# Editing a minibinder against a bacterial methyltransferase

Our target is a bacterial methyltransferase, or possibly one domain of it.

Target sequence: MADQDSRAGERYATAQILEYAARIHHPPDPSLERAFEAPRRHGMPEIQVGPSEGRLLELLLRLAGAHKVVEVGTLAGYSALWIARALPPHGRLWTIEADRDHAAVAQEVFEDAGLRDRVTLIHGDAAEVLPGLAAEGPFCTVFLDADKGRYDVYGRWATANLRPGGLLIGDNAYLFGRLLEESEEARAMRRFHEEMAKSYRSVCVPTPDGLALGIRLDPSP

We start from a 66-residue minibinder that meets it with two helices.

Starting binder: MFSKEELKIIIEILRERLKFLSEMIQYVENSGEPNDNKYRKIRKAKYAQYIIYQAIMKIKRALKKQ

Predicted complex (target, then binder):
């Protein structure tokens, strides 16, 4: 991890080092590769997590023993595949996608990967879907990777619906370098960080765009 | 204030721009440019795709309310 204290100059994560590490730790997987490439094939934005971040999600979920997971922002389903593979046989992922065409692509991706039975894809605006989804809770993990301007809303929902010891994970927590701007999107992201600091044992892992990670504290007095 | 028809046209223009950015990313990926320059261009293009996608979603919400 690359904190201010861990750097002595130039960054060590060159393109070649990252390629080597990915090759060693992520052998080829046709289903993951098809899902990663689906946004380009379907004219969707190519904003999915990278393979190393996808594996990190899988590992975190396995360590946490996660079996009821909510994802906000499906896109083409790449991160959802990593999450679904981490689940035990009785586990379930609810993943929410606001764009009907993106949801259709993601459903095909889950079917092609043989993971249809583990994934519940919900087409809808996450702010409208999440209240009703609380009835399926409490949850073990919530992963945020959708509209950054509403991370504060989604984070508050997660705080209310995660069990103690559950995980909250938010990608792009540096907001593409705009975290400290005077915009409503940046302010919402800062409120998300503040919520995590208050209600979780948390860190923002210094990946290139920040990966916020928190373990839900016991809400007792 | 944009009409419903104007908003739909704007969405289509923005979708075409998303596709163009993907073509540009692919072109840069296959170029002989030094890796540092290559990845800087790709990162910028993907950020542009994020912004355009957010704009599309905002317009879709506005259309839903009309």
């Amino acid at each position: 991890m690359a904190d201010q204290d861990s750097r002595a100059g130039e960054r060590y994560a060159t393109a070649q080092i990252l390629e080597y590490a990915a090759r060693i730790h992520h052998p080829p997987d046709p289903s993951l590769e098809r899902a990663f490439e689906a946004p380009r094939r379907h004219g969707m934005p190519e904003i999915q997590v990278g393979p190393s971040e996808g594996r990190l999600l899988e590992l975190l979920l396995r360590l946490a023993g996660a079996h009821k997971v909510v994802e906000v922002g499906t896109l083409a389903g790449y991160s959802a595949l990593w999450i679904a593979r981490a689940l035990p046989p009785h586990g379930r992922l609810w993943t929410i996608e606001a764009d009907r065409d993106h949801a259709a692509v993601a459903q095909e991706v889950f079917e092609d990967a043989g993971l249809r039975d583990r994934v519940t894809l919900i087409h809808g605006d996450a702010a409208e879907v999440l209240p009703g989804l609380a009835a399926e809770g409490p949850f073990c993990t919530v992963f945020l990777d959708a509209d950054k301007g509403r991370y504060d809303v989604y984070g508050r929902w997660a705080t209310a619906n995660l069990r103690p010891g559950g995980l909250l994970i938010g990608d792009n927590a540096y907001l593409f370098g705009r975290l400290l701007e005077e915009s409503e999107e940046a302010r919402a992201m800062r409120r998300f960080h503040e919520e995590m600091a208050k209600s979780y044992r948390s860190v923002c892992v210094p990946t290139p765009d920040g990966l916020a990670l928190g373990i839900r504290l016991d809400p007792s007095p | 204030m944009f009409s419903k028809e104007e908003l739909k046209i704007i969405i289509e223009i923005l979708r075409e721009r998303l596709k163009f950015l993907s073509e540009m990313i692919q072109y840069v990926e296959n170029s002989g440019e030094p890796n540092d320059n290559k990845y800087r261009k790709i990162r910028k293009a993907k950020y542009a795709q994020y912004i355009i996608y957010q704009a599309i979603m905002k317009i879709k919400r506005a259309l839903k309310k009309q």

The target's site is mostly loops, including Gly43 to Ile47, Ala98 and Asp99, Asp147 to Arg150, and the stretch carrying Phe176 and Arg178. Target helices contribute Arg40, His102 and Glu185, among others.

Every structure and binding outcome here is a computed prediction, not a measurement. Each mutant is compared with its parent, the best design so far. Edited residues always belong to the binder, and the partners they touch belong to the target.

## Glu29 to Leu and Arg61 to Gln

We begin with salt bridges: Glu29 pairs with the target's Arg40, and Arg61 with Asp125, though it also lies near the positive Arg150. Following these edits, the binder is predicted to bind less tightly. Neither new residue finds a steady partner. Contacts appear elsewhere, but apparently cannot make up for the lost charge pairs.

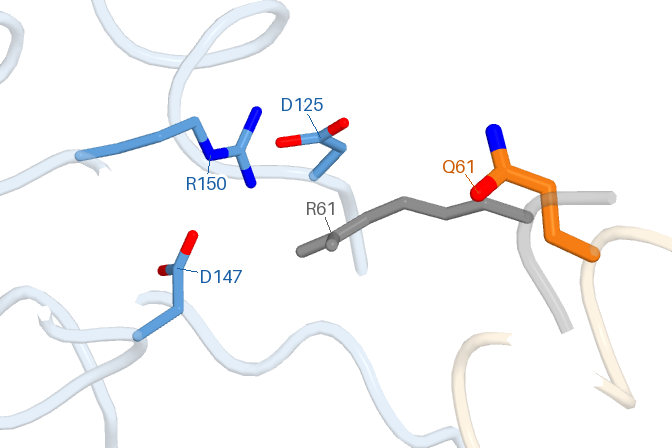
Arg61 to Gln near Asp125, Asp147 and Arg150, with the old side chain gray, the new one orange and target residues blue, as in all close-ups. In every panel, a dashed line is a polar contact in that particular model; a bond that most other predictions lack is treated as absent in the text.

## Glu29 to Asp and Gln49 to Leu

Glu29 reaches Arg40, while Gln49, on the second helix, rests on the target's Pro45 and hydrogen-bonds to the Glu46 backbone. Following these edits, the modeled complex is less stable. Asp29 keeps the charge but loses the bridge, perhaps for lack of reach. Leu49 meets the target's Ile47 instead, and the binder shifts, letting go of Ala15. Either edit could be responsible.

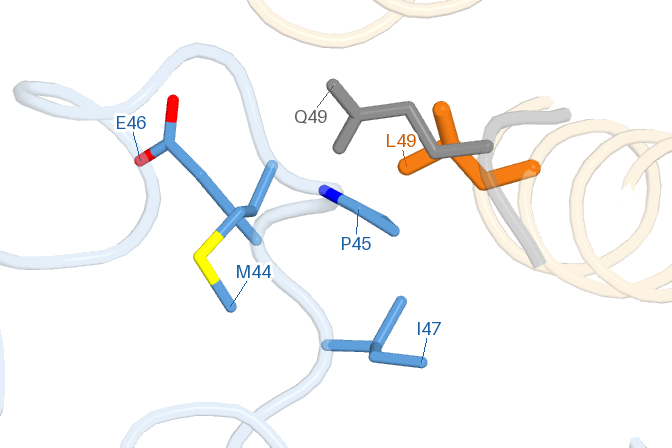
Gln49 to Leu beside the target's Met44 to Ile47.

## Leu18 to Phe and Lys46 to Ile

Leu18 lies against Pro45, and the binder's Lys46 only grazes the target's Glu46 and Ile47. When these edits are modeled, the complex is destabilized. No reliable pose emerges, so contacts cannot tell us why, although a phenyl ring may be too bulky here.

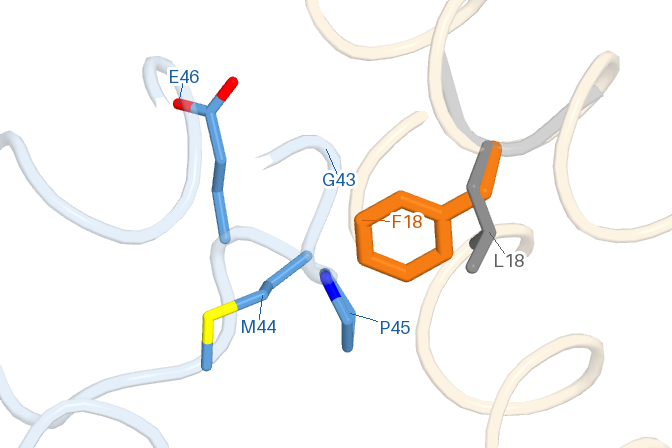
Leu18 to Phe, overlaid on the parent's pose, beside the target's Gly43 to Glu46.

## Leu18 to Ile and Met57 to Leu

Again we edit Leu18, on Pro45, now together with Met57, on Ala98. Following these edits, the binder is predicted to bind more tightly. Ile18 covers both Met44 and Pro45, while Leu57 only brushes Ala98. Isoleucine's branched shape may suit this nonpolar patch, but we cannot divide the credit. Both edits carry forward.

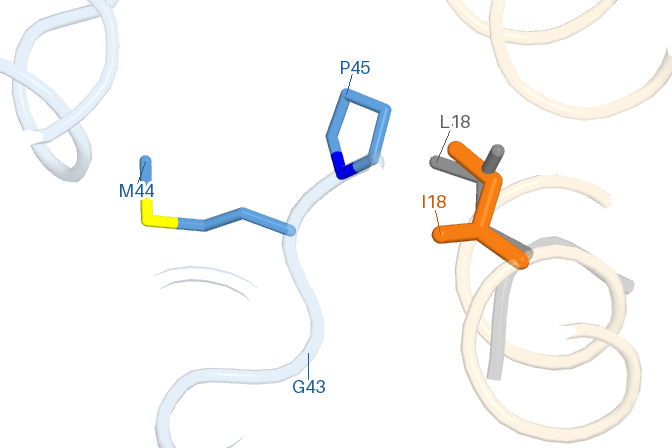
Leu18 to Ile beside the target's Gly43, Met44 and Pro45.

## Gln49 to Met

Here Gln49, with its Pro45 contact and its bond to the Glu46 backbone, changes alone. The resulting complex is predicted to be less stable. Methionine fits against Pro45 and Glu46 but has no amide to make that bond, and the binder's Ile18 slips off Met44. Packing alone seems a poor substitute.

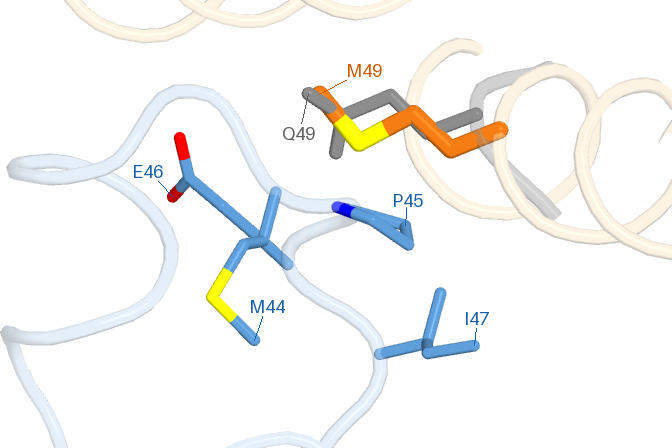
Gln49 to Met beside the target's Met44 to Ile47.

## Glu29 to Gln and Lys46 to Gly

In this parent, Glu29 bridges to Arg40 and the binder's Lys46 leans on the target's Glu46. When these edits are modeled, the complex is greatly destabilized. Gln29 offers Arg40 only a neutral hydrogen bond, and Gly46 hardly reaches the target. Glycine also tends to loosen helices, so several costs may add up.

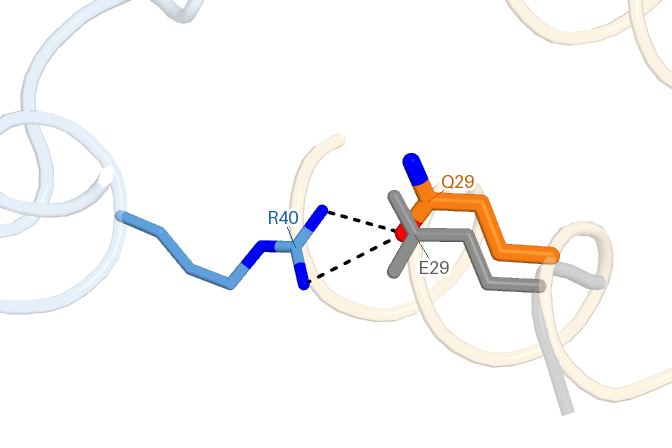
Glu29 to Gln beside the target's Arg40.

## Asp36 to Gly and Gln49 to Lys

Asp36 has no steady partner, whereas Gln49 holds Pro45 and the Glu46 backbone. Following these edits, the binder is expected to bind less tightly. Gly36 remains unengaged, Lys49 only skims the loop, and the binder shifts, losing first-helix contacts with Gly43, Met44 and Glu46. The missing backbone bond is again a suspect, though glycine may contribute.

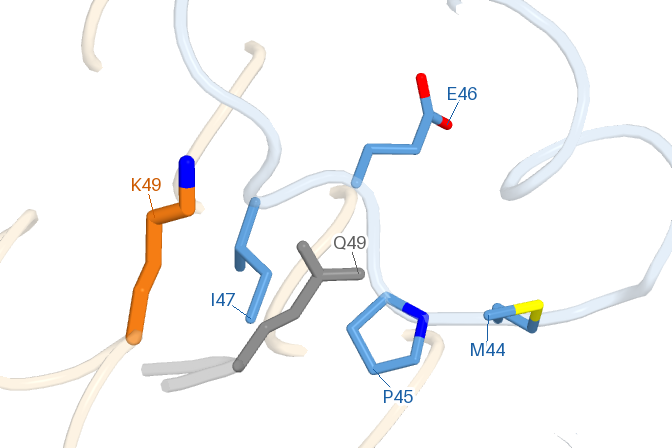
Gln49 to Lys beside the target's Met44 to Ile47.

## Arg15 to Met and Tyr47 to Pro

Arg15 lightly touches Asp99 and Asp101. The binder's Tyr47 lies against Phe176 and Arg178, hydrogen-bonding to the latter. Following these edits, the predicted complex is far less stable, and no dependable pose is found. Proline lacks the backbone hydrogen that a helix needs, making it the likelier cause, though it is not tested alone.

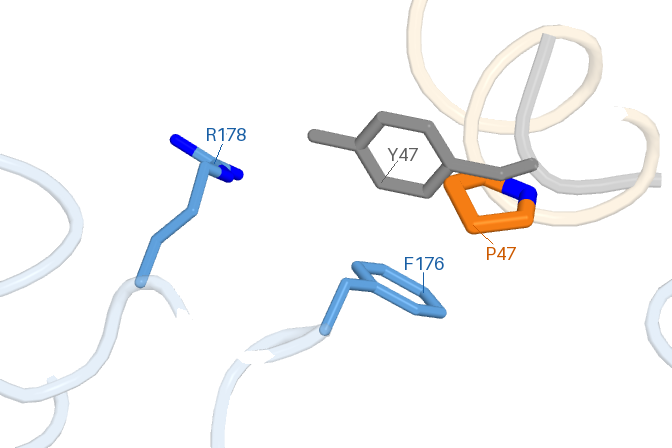
Tyr47 to Pro with the target's Phe176 and Arg178.

## Tyr47 to Ile and Ile51 to Glu

The same Tyr47 engages Phe176 and Arg178, while Ile51, a turn away, has no lasting contact. When these edits are modeled, the complex is stabilized. The binder's Ile47 keeps the Phe176 contact, and Glu51 forms a salt bridge with Arg178. Dividing the work probably helps: hydrocarbon meets the ring, and an acid meets the arginine. The binder's Arg15 also gains a bridge to Asp99. This mutant becomes the parent.

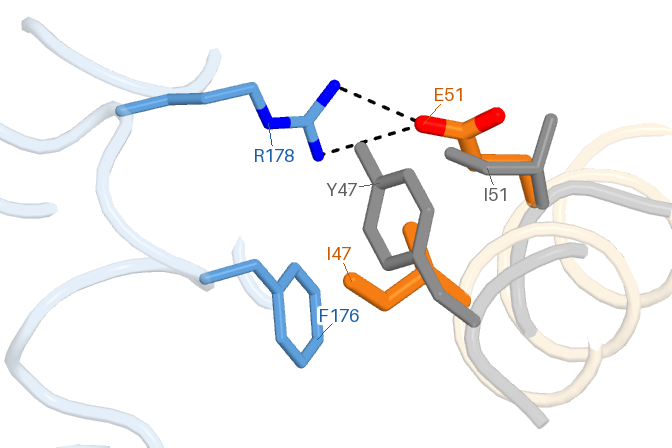
Tyr47 to Ile and Ile51 to Glu beside the target's Phe176 and Arg178.

## Gln26 to Ile

Gln26 just grazes Arg40. Following this edit, the binder is predicted to bind about as tightly as the parent. Ile26 settles against Arg40, but the binder's Arg15 loses Asp99, so the changes may cancel. We keep glutamine.

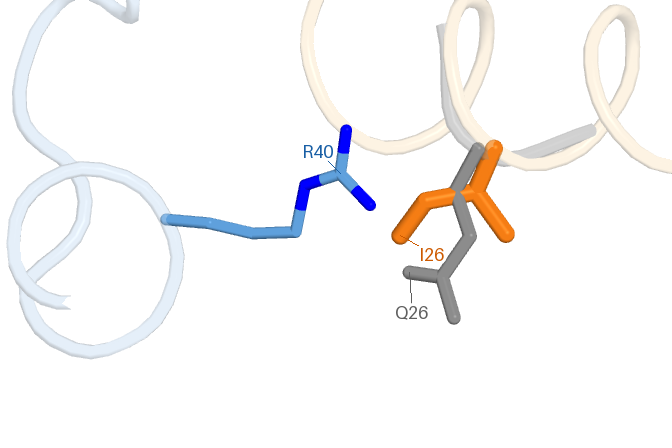
Gln26 to Ile beside the target's Arg40.

## Lys19 to His and Ile47 to Tyr

Lys19 rests on Gly43, and the binder's Ile47 on Phe176. Following these edits, the computed complex is less stable. Tyrosine regains its hold on Arg178, but His19 hardly touches Gly43, the binder's Glu51 now lies near the negative Glu185, and Arg15 loses its bridge to Asp99. Repulsion and lost contacts may outweigh the recovered hydrogen bond.

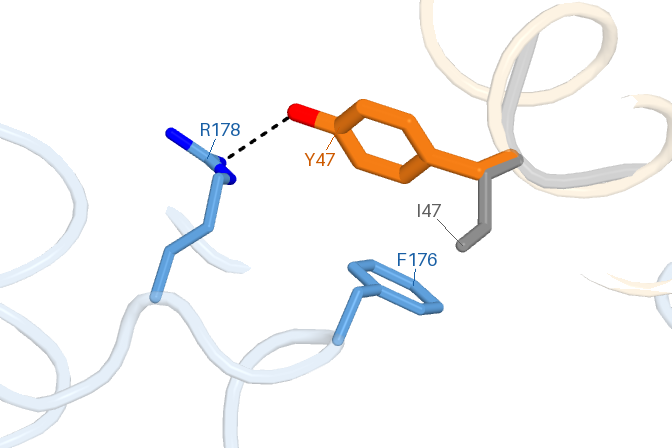
Ile47 to Tyr beside the target's Phe176 and Arg178.

## Tyr50 to Asp

Tyr50 nestles among the target's Ile47, Lys148 and Phe176, and hydrogen-bonds to Glu185 and the Lys148 backbone. When this edit is modeled, the complex is destabilized. Asp50 still touches Ile47 and Phe176 but makes neither bond. It is probably too short, and its charge ill suited to those nonpolar neighbors.

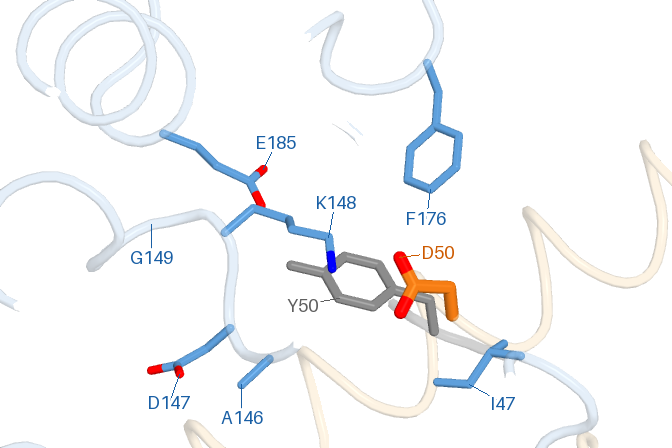
Tyr50 to Asp among the target's Ile47, Lys148, Phe176 and Glu185.

## Ile25 to Tyr

Ile25 sits just within reach of Arg40 and Glu46. Following this edit, the binder is predicted to bind less tightly. Yet Tyr25 both presses against Glu46 and hydrogen-bonds to it. The contacts do not explain this result.

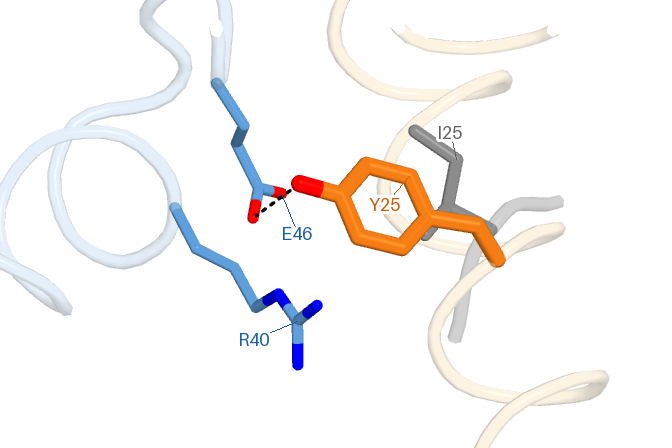
Ile25 to Tyr beside the target's Arg40 and Glu46.

## Tyr53 to Leu

Tyr53 contacts Pro45, Asp99 and His102, with hydrogen bonds to Glu97 and His102. Following this edit, the modeled complex is more stable. Leu53 keeps only the packing against Pro45 and His102. Perhaps a smaller side chain fits more comfortably, or tyrosine's bonds never repaid the cost of taking polar groups out of water. Leucine carries forward.

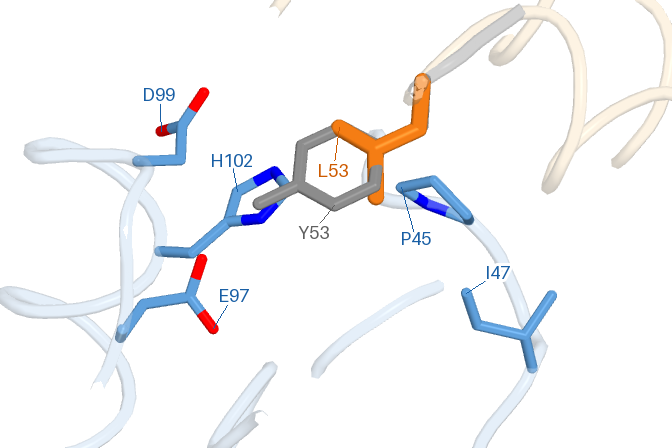
Tyr53 to Leu among the target's Pro45, Glu97, Asp99 and His102.

## Arg15 to Lys

Arg15 now bridges to both Asp99 and Asp101. When this edit is modeled, the complex is essentially unaffected. Lys15 retains only Asp101, suggesting that a positive charge near this acidic patch is enough. The parent stays.

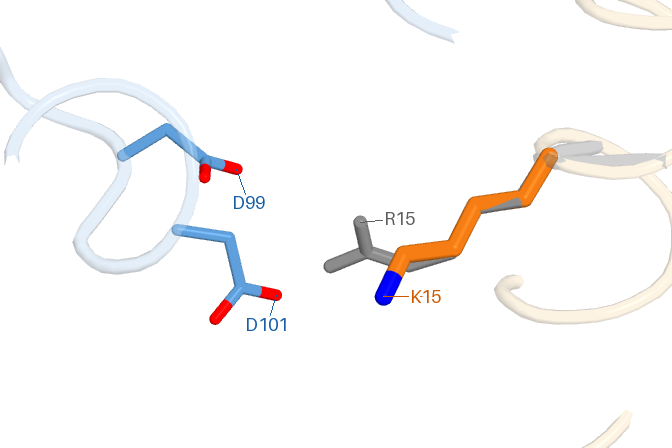
Arg15 to Lys beside the target's Asp99 and Asp101.

## Phe20 to Asp and Gln26 to Ile

Phe20 has no regular partner, and Gln26 now lies against Arg40. Following these edits, predicted binding is about as tight as the parent's. Asp20 stays unengaged and Ile26 preserves the Arg40 contact, so both positions appear tolerant. Neither edit is kept.

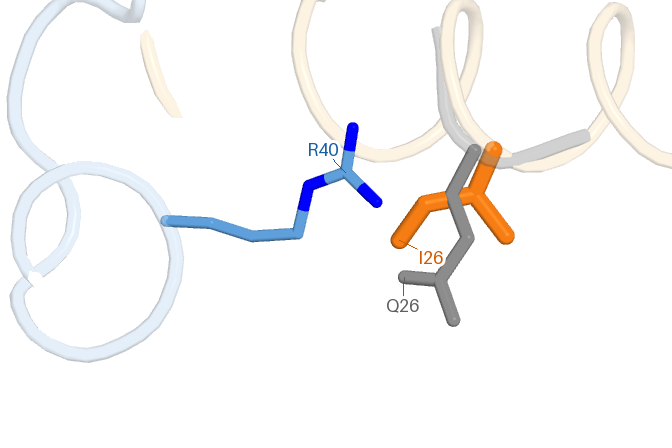
Gln26 to Ile beside the target's Arg40.

## Ser22 to Arg and Arg61 to His

Ser22 hydrogen-bonds to Glu46, while Arg61 by now merely sits near the like-charged Arg150. Following these edits, the predicted complex is far less stable. Arg22 lies against the positive Arg40 rather than pairing with Glu46, and His61 finds no partner. The binder also loses its contacts with Gly43 and Met44, suggesting that arginine's bulk pushes the first helix off this loop.

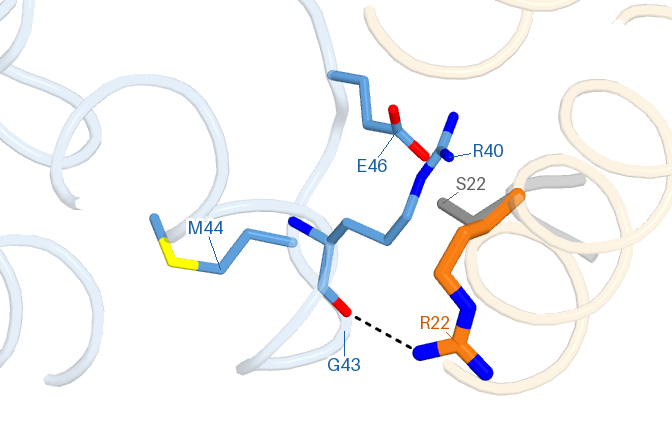
Ser22 to Arg among the target's Arg40, Gly43, Met44 and Glu46.

## The resulting design

The best design is the Tyr53 to Leu mutant, which also carries Leu18 to Ile, Met57 to Leu, Tyr47 to Ile and Ile51 to Glu. It is predicted to bind far better than the start, with a confidently modeled interface.

Final binder: MFSKEELKIIIEILRERIKFLSEMIQYVENSGEPNDNKYRKIRKAKIAQYEILQAILKIKRALKKQ

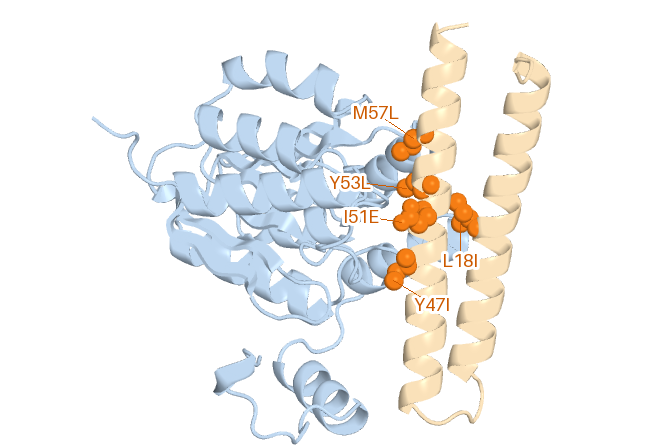
The final complex, with the target pale blue, the binder pale orange and side chains that differ from the start as orange spheres.

## What this target wants

The predictions favor a close fit around the target's Gly43 to Ile47 loop. On the binder, that means compact aliphatic residues at 18 and 53, a small serine at 22, and glutamine at 49 to bond with the loop's backbone. Tyr50 supplies both packing and hydrogen bonds, next to an isoleucine at 47 that covers the target's Phe176.

Around this core, the models favor complementary charges: glutamates at binder positions 29 and 51 for the target's Arg40 and Arg178, and arginine or lysine at 15 for the acidic patch around Asp101. Evidence is most direct for binder positions 49, 50 and 53, where single edits change the outcome, while 20 and 26 look tolerant.

The predictions discourage proline or glycine within the second helix and bulky side chains at 18, 22 or 25, although most of those edits came in pairs. They also warn against judging an edit by its hydrogen bonds alone, since the model prefers isoleucine at 25 and leucine at 53 to tyrosines that make such bonds.